# Mutating a nanobody against a Paenibacillus core-binding domain

The target is a core-binding (CB) domain-containing protein from Paenibacillus, possibly just one domain of it.

Target sequence: MMFEKFLNHLQQLGKADKTIQNYVASWNAFEKWMRVADPLVTDACYATQKDISDYKRYMLKSGCLNGSPAKPSTMQFRFVQLNAIFRFFC

Starting nanobody: QVQLVESGGGLVQAGGSLRLSCAASGSLFEFIGIGWYRQAPGKQRELVAAINKRGSAGYADSVKGRFTLSRDNAKNTVYLQMNSLKPEDTAVYYCNVGGPTGYWGQGTQVTVSS

Folding the sequences together gives this model.
């Protein structure tokens, strides 16, 4: 719901499709992690700053349940995008 | 990868108690929540209780007040304390990470006799 409003905002700004797809990927990865971290979560848009900080620590240490730590460039890219998303929500 | 191992199942009389354990692999435990599901013969697997990474837990109505989840991060283990057991609690109990499409343990049998 809130994330769809963000995507509409990016479309109205004329952002390229690739840029929009990258935001979708970053949001989906965060949303998946939120459900792993909290099986009872209803919506990732209600994540706190502690949740976001824990997600960063998780990615640095292991990346995901399947394996490898995230590369530094992936980390930078995803957190720039995640910050932009949450800034829009405010 | 996360690996999950359940233990503590067995045969118990109605009104009795059991404590199930779910041991999780590795250094990722501090970031994960654990769900307990159960499946009785001929029935669908159902969520019984879940605990998030910070230790906050929720319960299905059928077990509220009787079952208690806790976690011990030093041992990478979640415990399901089951009190006042009923024959209807008879099932294979599974621990899980990440919901139905995530990772499952092999299960532990709980049998409650009348």
């Amino acid at each position: 719901m809130m994330f769809e409003k963000f995507l509409n905002h990016l479309q109205q700004l004329g952002k390229a499709d690739k840029t929009i797809q990258n935001y979708v990927a970053s949001w989906n990865a965060f949303e998946k992690w939120m459900r792993v971290a909290d099986p009872l979560v209803t919506d990732a848009c209600y994540a706190t700053q502690k949740d976001i900080s824990d997600y960063k620590r998780y990615m640095l240490k292991s990346g995901c349940l399947n394996g490898s730590p995230a590369k530094p460039s992936t980390m930078q890219f995803r957190f720039v995008q995640l910050n932009a998303i949450f800034r829009f929500f405010c | 990868q996360v690996q999950l191992v359940e233990s503590g199942g067995g045969l118990v009389q109605a009104g009795g108690s059991l404590r199930l354990s779910c041991a999780a692999s590795g250094s990722l435990f501090e970031f994960i929540g654990i769900g307990w599901y159960r499946q009785a013969p001929g029935k669908q697997r159902e969520l019984v209780a879940a605990i998030n990474k910070r230790g906050s837990a929720g319960y299905a109505d059928s077990v509220k007040g009787r079952f208690t989840l806790s976690r011990d991060n030093a041992k990478n283990t979640v415990y399901l304390q089951m009190n006042s057991l009923k024959p209807e609690d008879t099932a294979v109990y599974y621990c899980n990470v990440g919901g139905p499409t995530g990772y499952w343990g092999q299960g532990t049998q709980v049998t409650v006799s009348s």

Numbering runs sequentially along each chain, with no antibody scheme. All structures and effects on binding here are computed predictions, not measurements.

The site spans two helical stretches of the target and the loop between them. One stretch carries W33, V36 and A37, the loop presents D38, P39 and L40, and the other stretch runs from K50 to L65, with acidic D51 and D54 followed by R57, Y58 and K61. Each round starts from the best design so far, and mutations are kept only if they improve on it.

## Round 1: I32L

The binder's I32, in CDR1, rests against target V36. Once I32L is in the sequence, predicted affinity is essentially unchanged. Leucine only grazes target V36, A37 and L65, while binder F31 picks up target W33, so the small shifts may cancel.

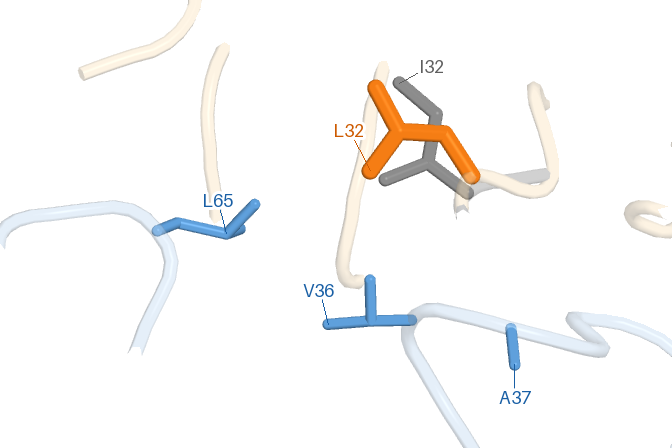
I32L near target V36, A37 and L65, with the old side chain gray, the new one orange and target residues blue. Here and below, any dashes link polar atoms that lie close in one sampled model; the discussion ignores those that don't recur across predictions.

## Round 2: L28I

Binder L28, also in CDR1, lies against target Y58 and S62. With L28I, the binder is predicted to grip the target about the same. Isoleucine just brushes target S62 and L65, and binder Q1 loses its backbone hydrogen bond to L65, so neither that bond nor the leucine's fit seems essential.

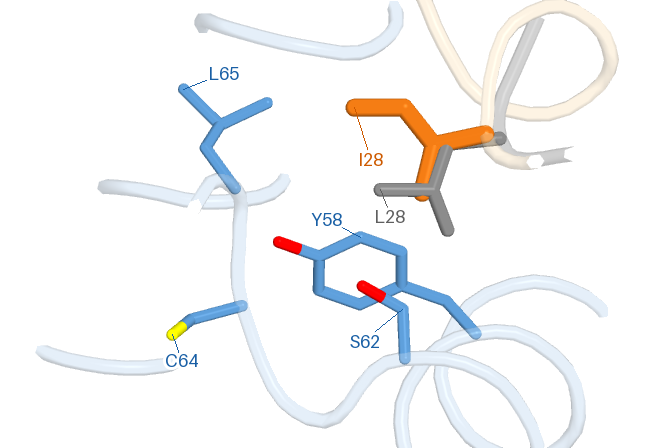
L28I with target Y58, S62 and L65.

## Round 3: G33V

Binder G33, in CDR1, makes a backbone-to-backbone hydrogen bond with target V36. When G33V is introduced, the modelled complex is weaker, and no reliable binding arrangement emerges. Such a bond needs the main chains close together, and a branched side chain probably gets in the way.

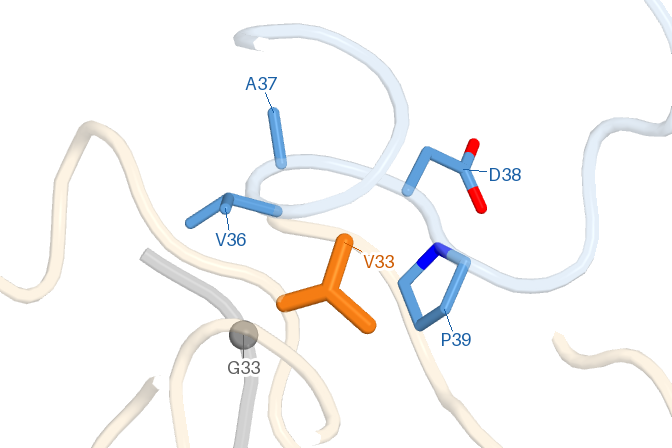
G33V beside target V36, A37, D38 and P39.

## Round 4: S56R + A57T

In the binder's CDR2, S56 has no lasting contact and A57 only skims target L40. The S56R + A57T variant is predicted to bind more strongly, and becomes the best design so far.

R56 now lies on target L40, while T57 remains marginal. Binder N52 gains a hydrogen bond to target D38, and binder L28 reaches target K61. In exchange, binder Q1, I32 and R54 lose contacts with target L65, V36 and D51, respectively. Arginine's long aliphatic stem plausibly suits the leucine, but the two mutations came together and neither can take sole credit.

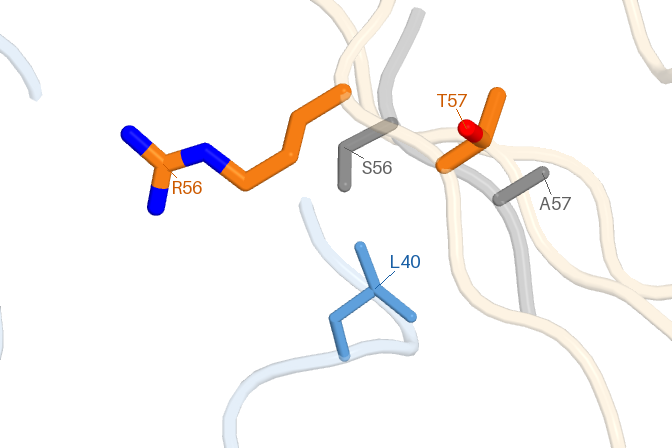
S56R + A57T next to target L40.

## Round 5: P100E

Binder P100, in CDR3, has no persistent contact with the target. P100E is expected to leave it binding about as tightly. The glutamate finds no partner either, which probably explains the indifference, and round 4's design stands.

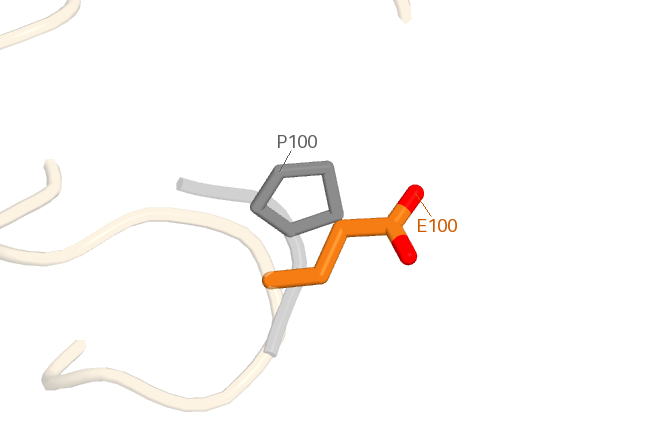
P100E, with no target residue close enough to draw.

## Round 6: S27G + E30D

In CDR1, binder S27 has a backbone hydrogen bond to target K61, and binder E30 forms salt bridges with target R57 and K61. Against the target, S27G + E30D makes for a worse predicted binder. Neither new residue holds a contact, though binder R54 regains its salt bridge to target D51. Aspartate may be too short, or glycine may loosen the loop; the pair cannot tell us which.

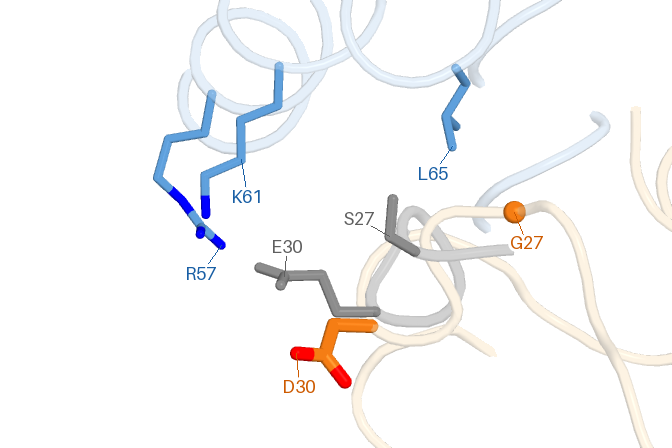
S27G + E30D with target R57, K61 and L65.

## Round 7: E30I

This mutation changes only binder E30, the partner of target R57 and K61. Once E30I is in place, computed affinity is lower. Isoleucine makes no stable contact, and binder L28 slips off target L65, although binder I32 recovers target V36. Together with round 6, this suggests the basic patch wants a negative charge with glutamate's reach.

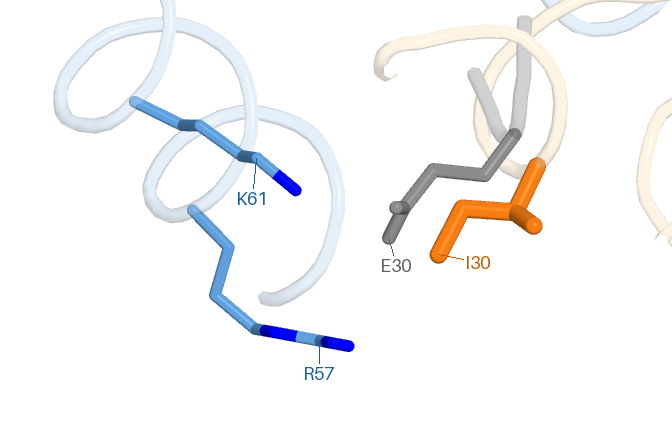
E30I facing target R57 and K61.

## Round 8: G33V + R56F

Binder G33 bonds to the backbone of target V36, and binder R56 covers target L40. With G33V + R56F, the predicted grip is far worse, and the nanobody has no dependable placement. Valine was already harmful alone in the starting design, so crowding is a likely contributor, but the phenylalanine's share is unknown.

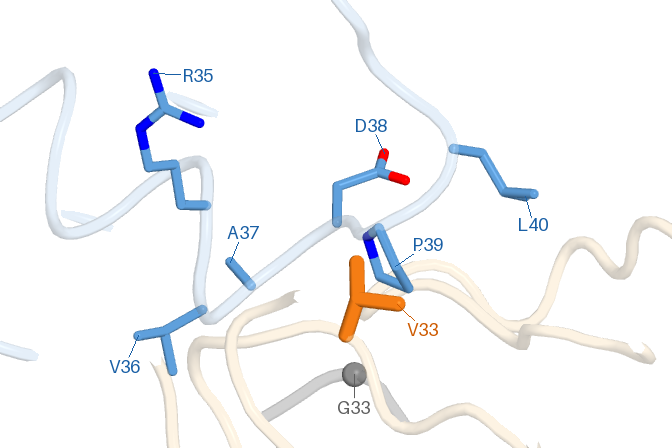
G33V laid onto the earlier design's pose, with target R35 through L40.

## Round 9: N52Y + T57V

In CDR2, binder N52 sits against target D38 and hydrogen-bonds to it, while binder T57 lightly touches target L40. When N52Y + T57V is introduced, the predicted complex is much weaker, with no trustworthy pose to inspect. Tyrosine may be too large for asparagine's place beside the aspartate, though losing threonine's hydroxyl could also matter.

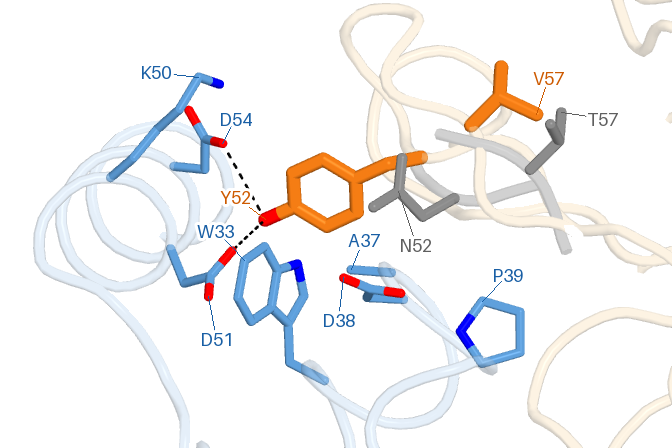
N52Y + T57V with target residues including A37, D38 and P39.

## Round 10: V97F

Binder V97, in CDR3, now rests on target V36. The V97F variant is predicted to bind far less strongly, and cannot be placed with confidence. Both residues are hydrophobic, so size is the likely problem: the ring may not fit where the valine does.

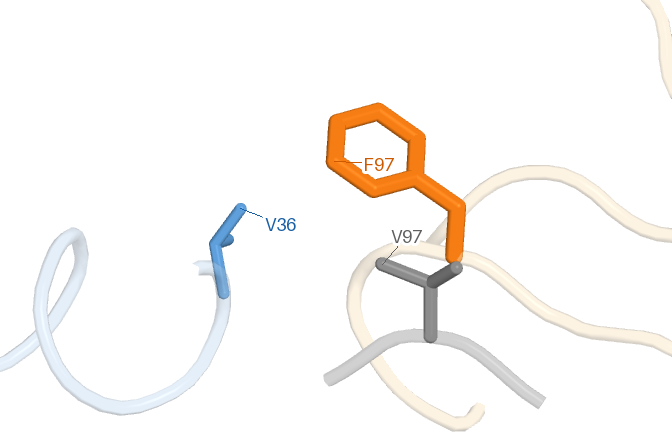
V97F beside target V36.

## Round 11: L28E

In the best design so far, binder L28 contacts target Y58, K61, S62 and L65. L28E is expected to leave it binding about as tightly. Glutamate only brushes target K61 and S62. As in round 2, packing is lost at little cost, so this position seems forgiving despite its many neighbors.

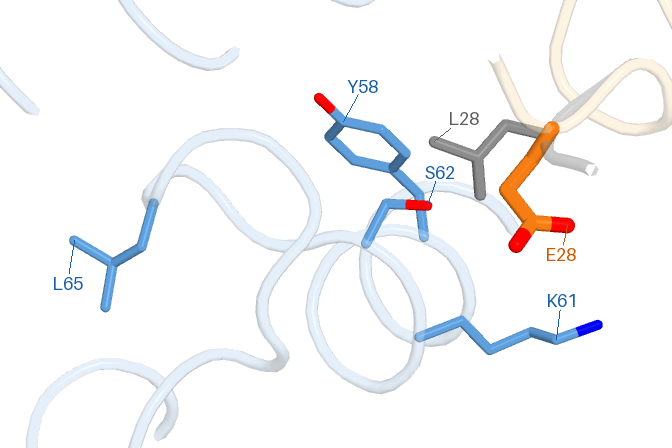
L28E with target Y58, K61, S62 and L65.

## Round 12: G33A

Here binder G33, backbone-bonded to target V36, gains a single methyl group. Against the target, G33A makes for a far worse predicted binder, without a credible pose. Either there is no room for even a methyl, or the chain needs a conformation that only glycine adopts easily.

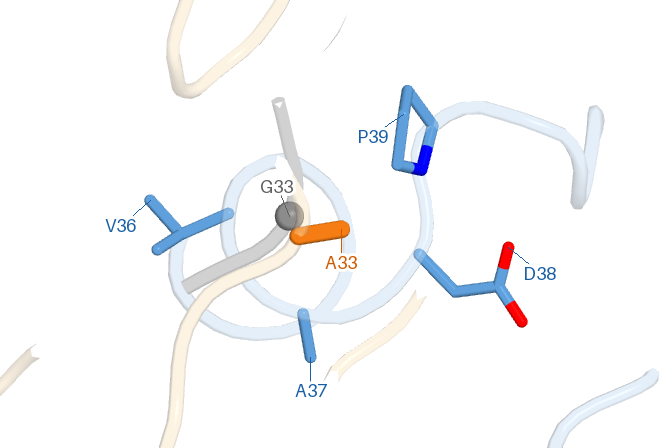
G33A beside target V36, A37, D38 and P39.

## Round 13: G33D

The same binder glycine, against the backbone of target V36, becomes aspartate. Once G33D is in the sequence, predicted affinity is much lower, and again no pose is reliable. Nearby target D38 might repel the charge, but uncharged valine and alanine also hurt, so losing glycine is the simpler explanation.

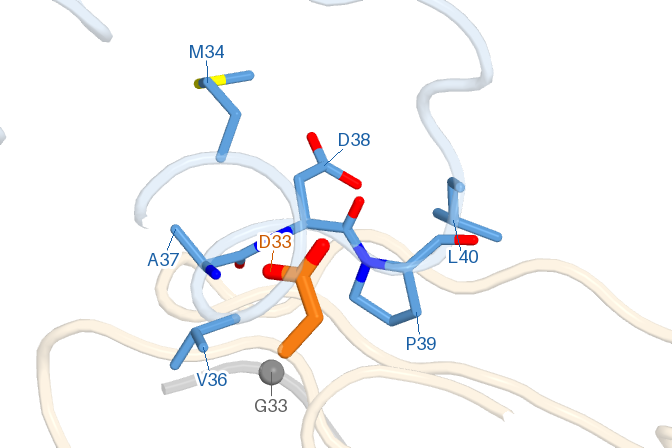
G33D laid onto the earlier design's pose, with target residues including V36, A37 and D38.

## Round 14: R54W

Binder R54, in CDR2, forms a salt bridge with target D54 and lies along target K50, close to the like charges of K50 and target R57. With R54W, the modelled grip is worse.

Tryptophan only skims target D38, K50, D51 and D54. Binder K53 loses its salt bridge to target D51 and its packing on D54, and binder L28 leaves target K61. New contacts from binder Q1, V2 and I32 evidently do not compensate. A rigid ring probably suits this charged surface poorly and unsettles its neighbor.

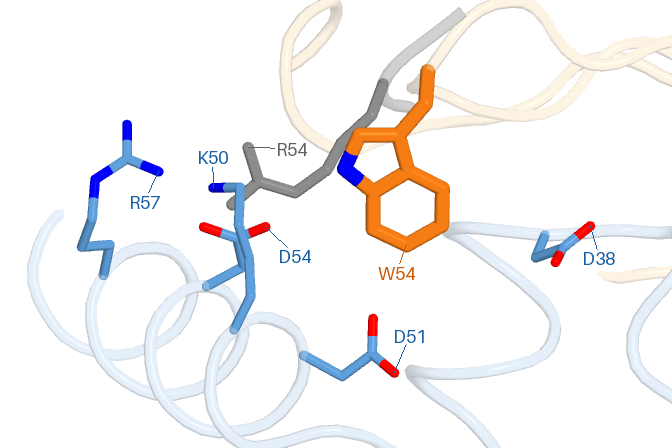
R54W among target D38, K50, D51, D54 and R57.

## Round 15: R56Y

Binder R56, gained in round 4, lies on target L40. When R56Y is introduced, the computed complex is weaker. Tyrosine hardly reaches L40 and binder L28 loses target K61, though binder I32 and R54 regain target V36 and D51. Arginine's flexibility, or its charge near target D38, may be what an aromatic ring cannot replace.

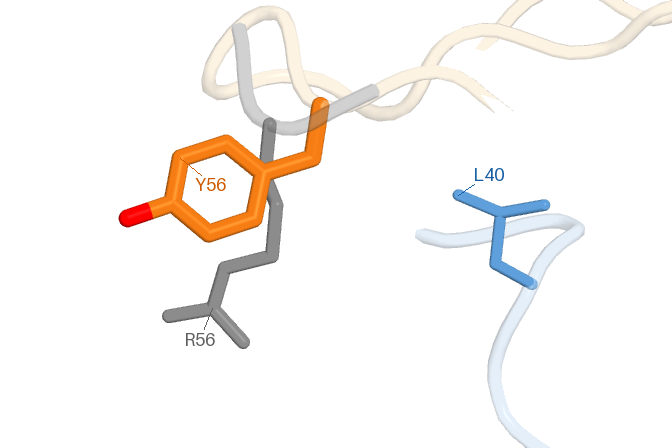
R56Y next to target L40.

## Round 16: K53Y

Binder K53, in CDR2, sits against target W33, A37 and D54, bonds backbone to backbone with A37, and forms salt bridges with target D51 and D54. The K53Y variant is predicted to bind far more strongly, and becomes the best design so far.

Tyrosine keeps the backbone bond and the packing, adds packing on target D51, and hydrogen-bonds to both aspartates. Binder F31 gains packing and a backbone hydrogen bond with target W33, and binder I32 returns to target V36. Binder R54 gives up its salt bridge to target D54 but escapes the charge clash with target K50. The ring probably fills the space beside the tryptophan better than lysine, while its hydroxyl still satisfies the acids.

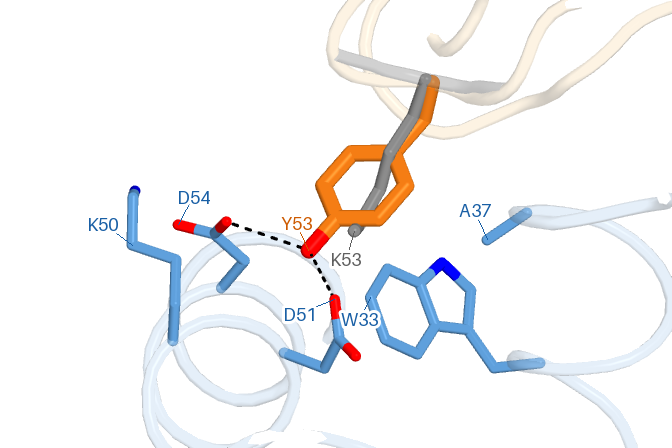
K53Y among target W33, A37, K50, D51 and D54.

## Round 17: F31Y + G33S

Binder F31 contacts target W33, R57, Y58 and K61, with a backbone hydrogen bond to W33, while binder G33 bonds to the backbones of target V36 and A37. F31Y + G33S is expected to leave the nanobody binding far less tightly, and no convincing pose remains. Serine fits the pattern of the other glycine replacements, so we cannot judge the tyrosine separately.

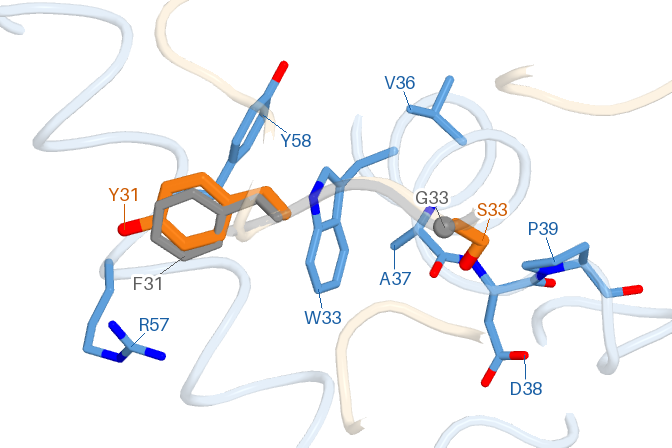
F31Y + G33S laid onto the earlier design's pose, with target residues including W33, V36, A37, R57 and Y58.

## What this target wants

The best design overall is round 16's, carrying K53Y + S56R + A57T. It is predicted to bind far better than the starting nanobody, with moderate confidence in the modelled interface.

Final sequence: QVQLVESGGGLVQAGGSLRLSCAASGSLFEFIGIGWYRQAPGKQRELVAAINYRGRTGYADSVKGRFTLSRDNAKNTVYLQMNSLKPEDTAVYYCNVGGPTGYWGQGTQVTVSS

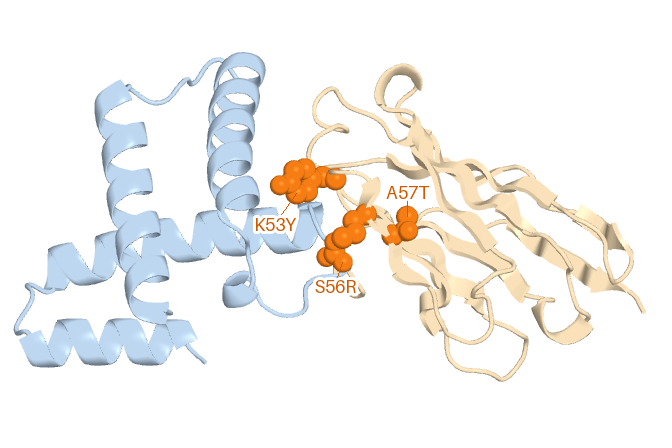
The whole final complex, with the target pale blue, the binder pale orange and side chains that differ from the start as orange spheres.

The predictions favor an interface carried by CDR1 and CDR2. At its center, they favor glycine at binder position 33, against the backbone of target V36 and A37, and tyrosine at 53, offering a ring to target W33 and hydrogen bonds to target D51 and D54.

Around these, they favor long charged side chains on the binder: glutamate at 30 for target R57, arginine at 54 along target K50, and arginine at 56, which in the final model covers target L40 and forms a salt bridge with D38. Binder F31 and N52 are well connected and sensible to keep, though neither was mutated alone. Binder positions 28, 32 and 100 tolerate the changes tried, without benefit.

The predictions argue against any side chain at binder position 33, losing the glutamate at 30, and aromatic rings at 54, 56 or 97. Added bulk seems to pay only where there is room for it and its polar group finds partners.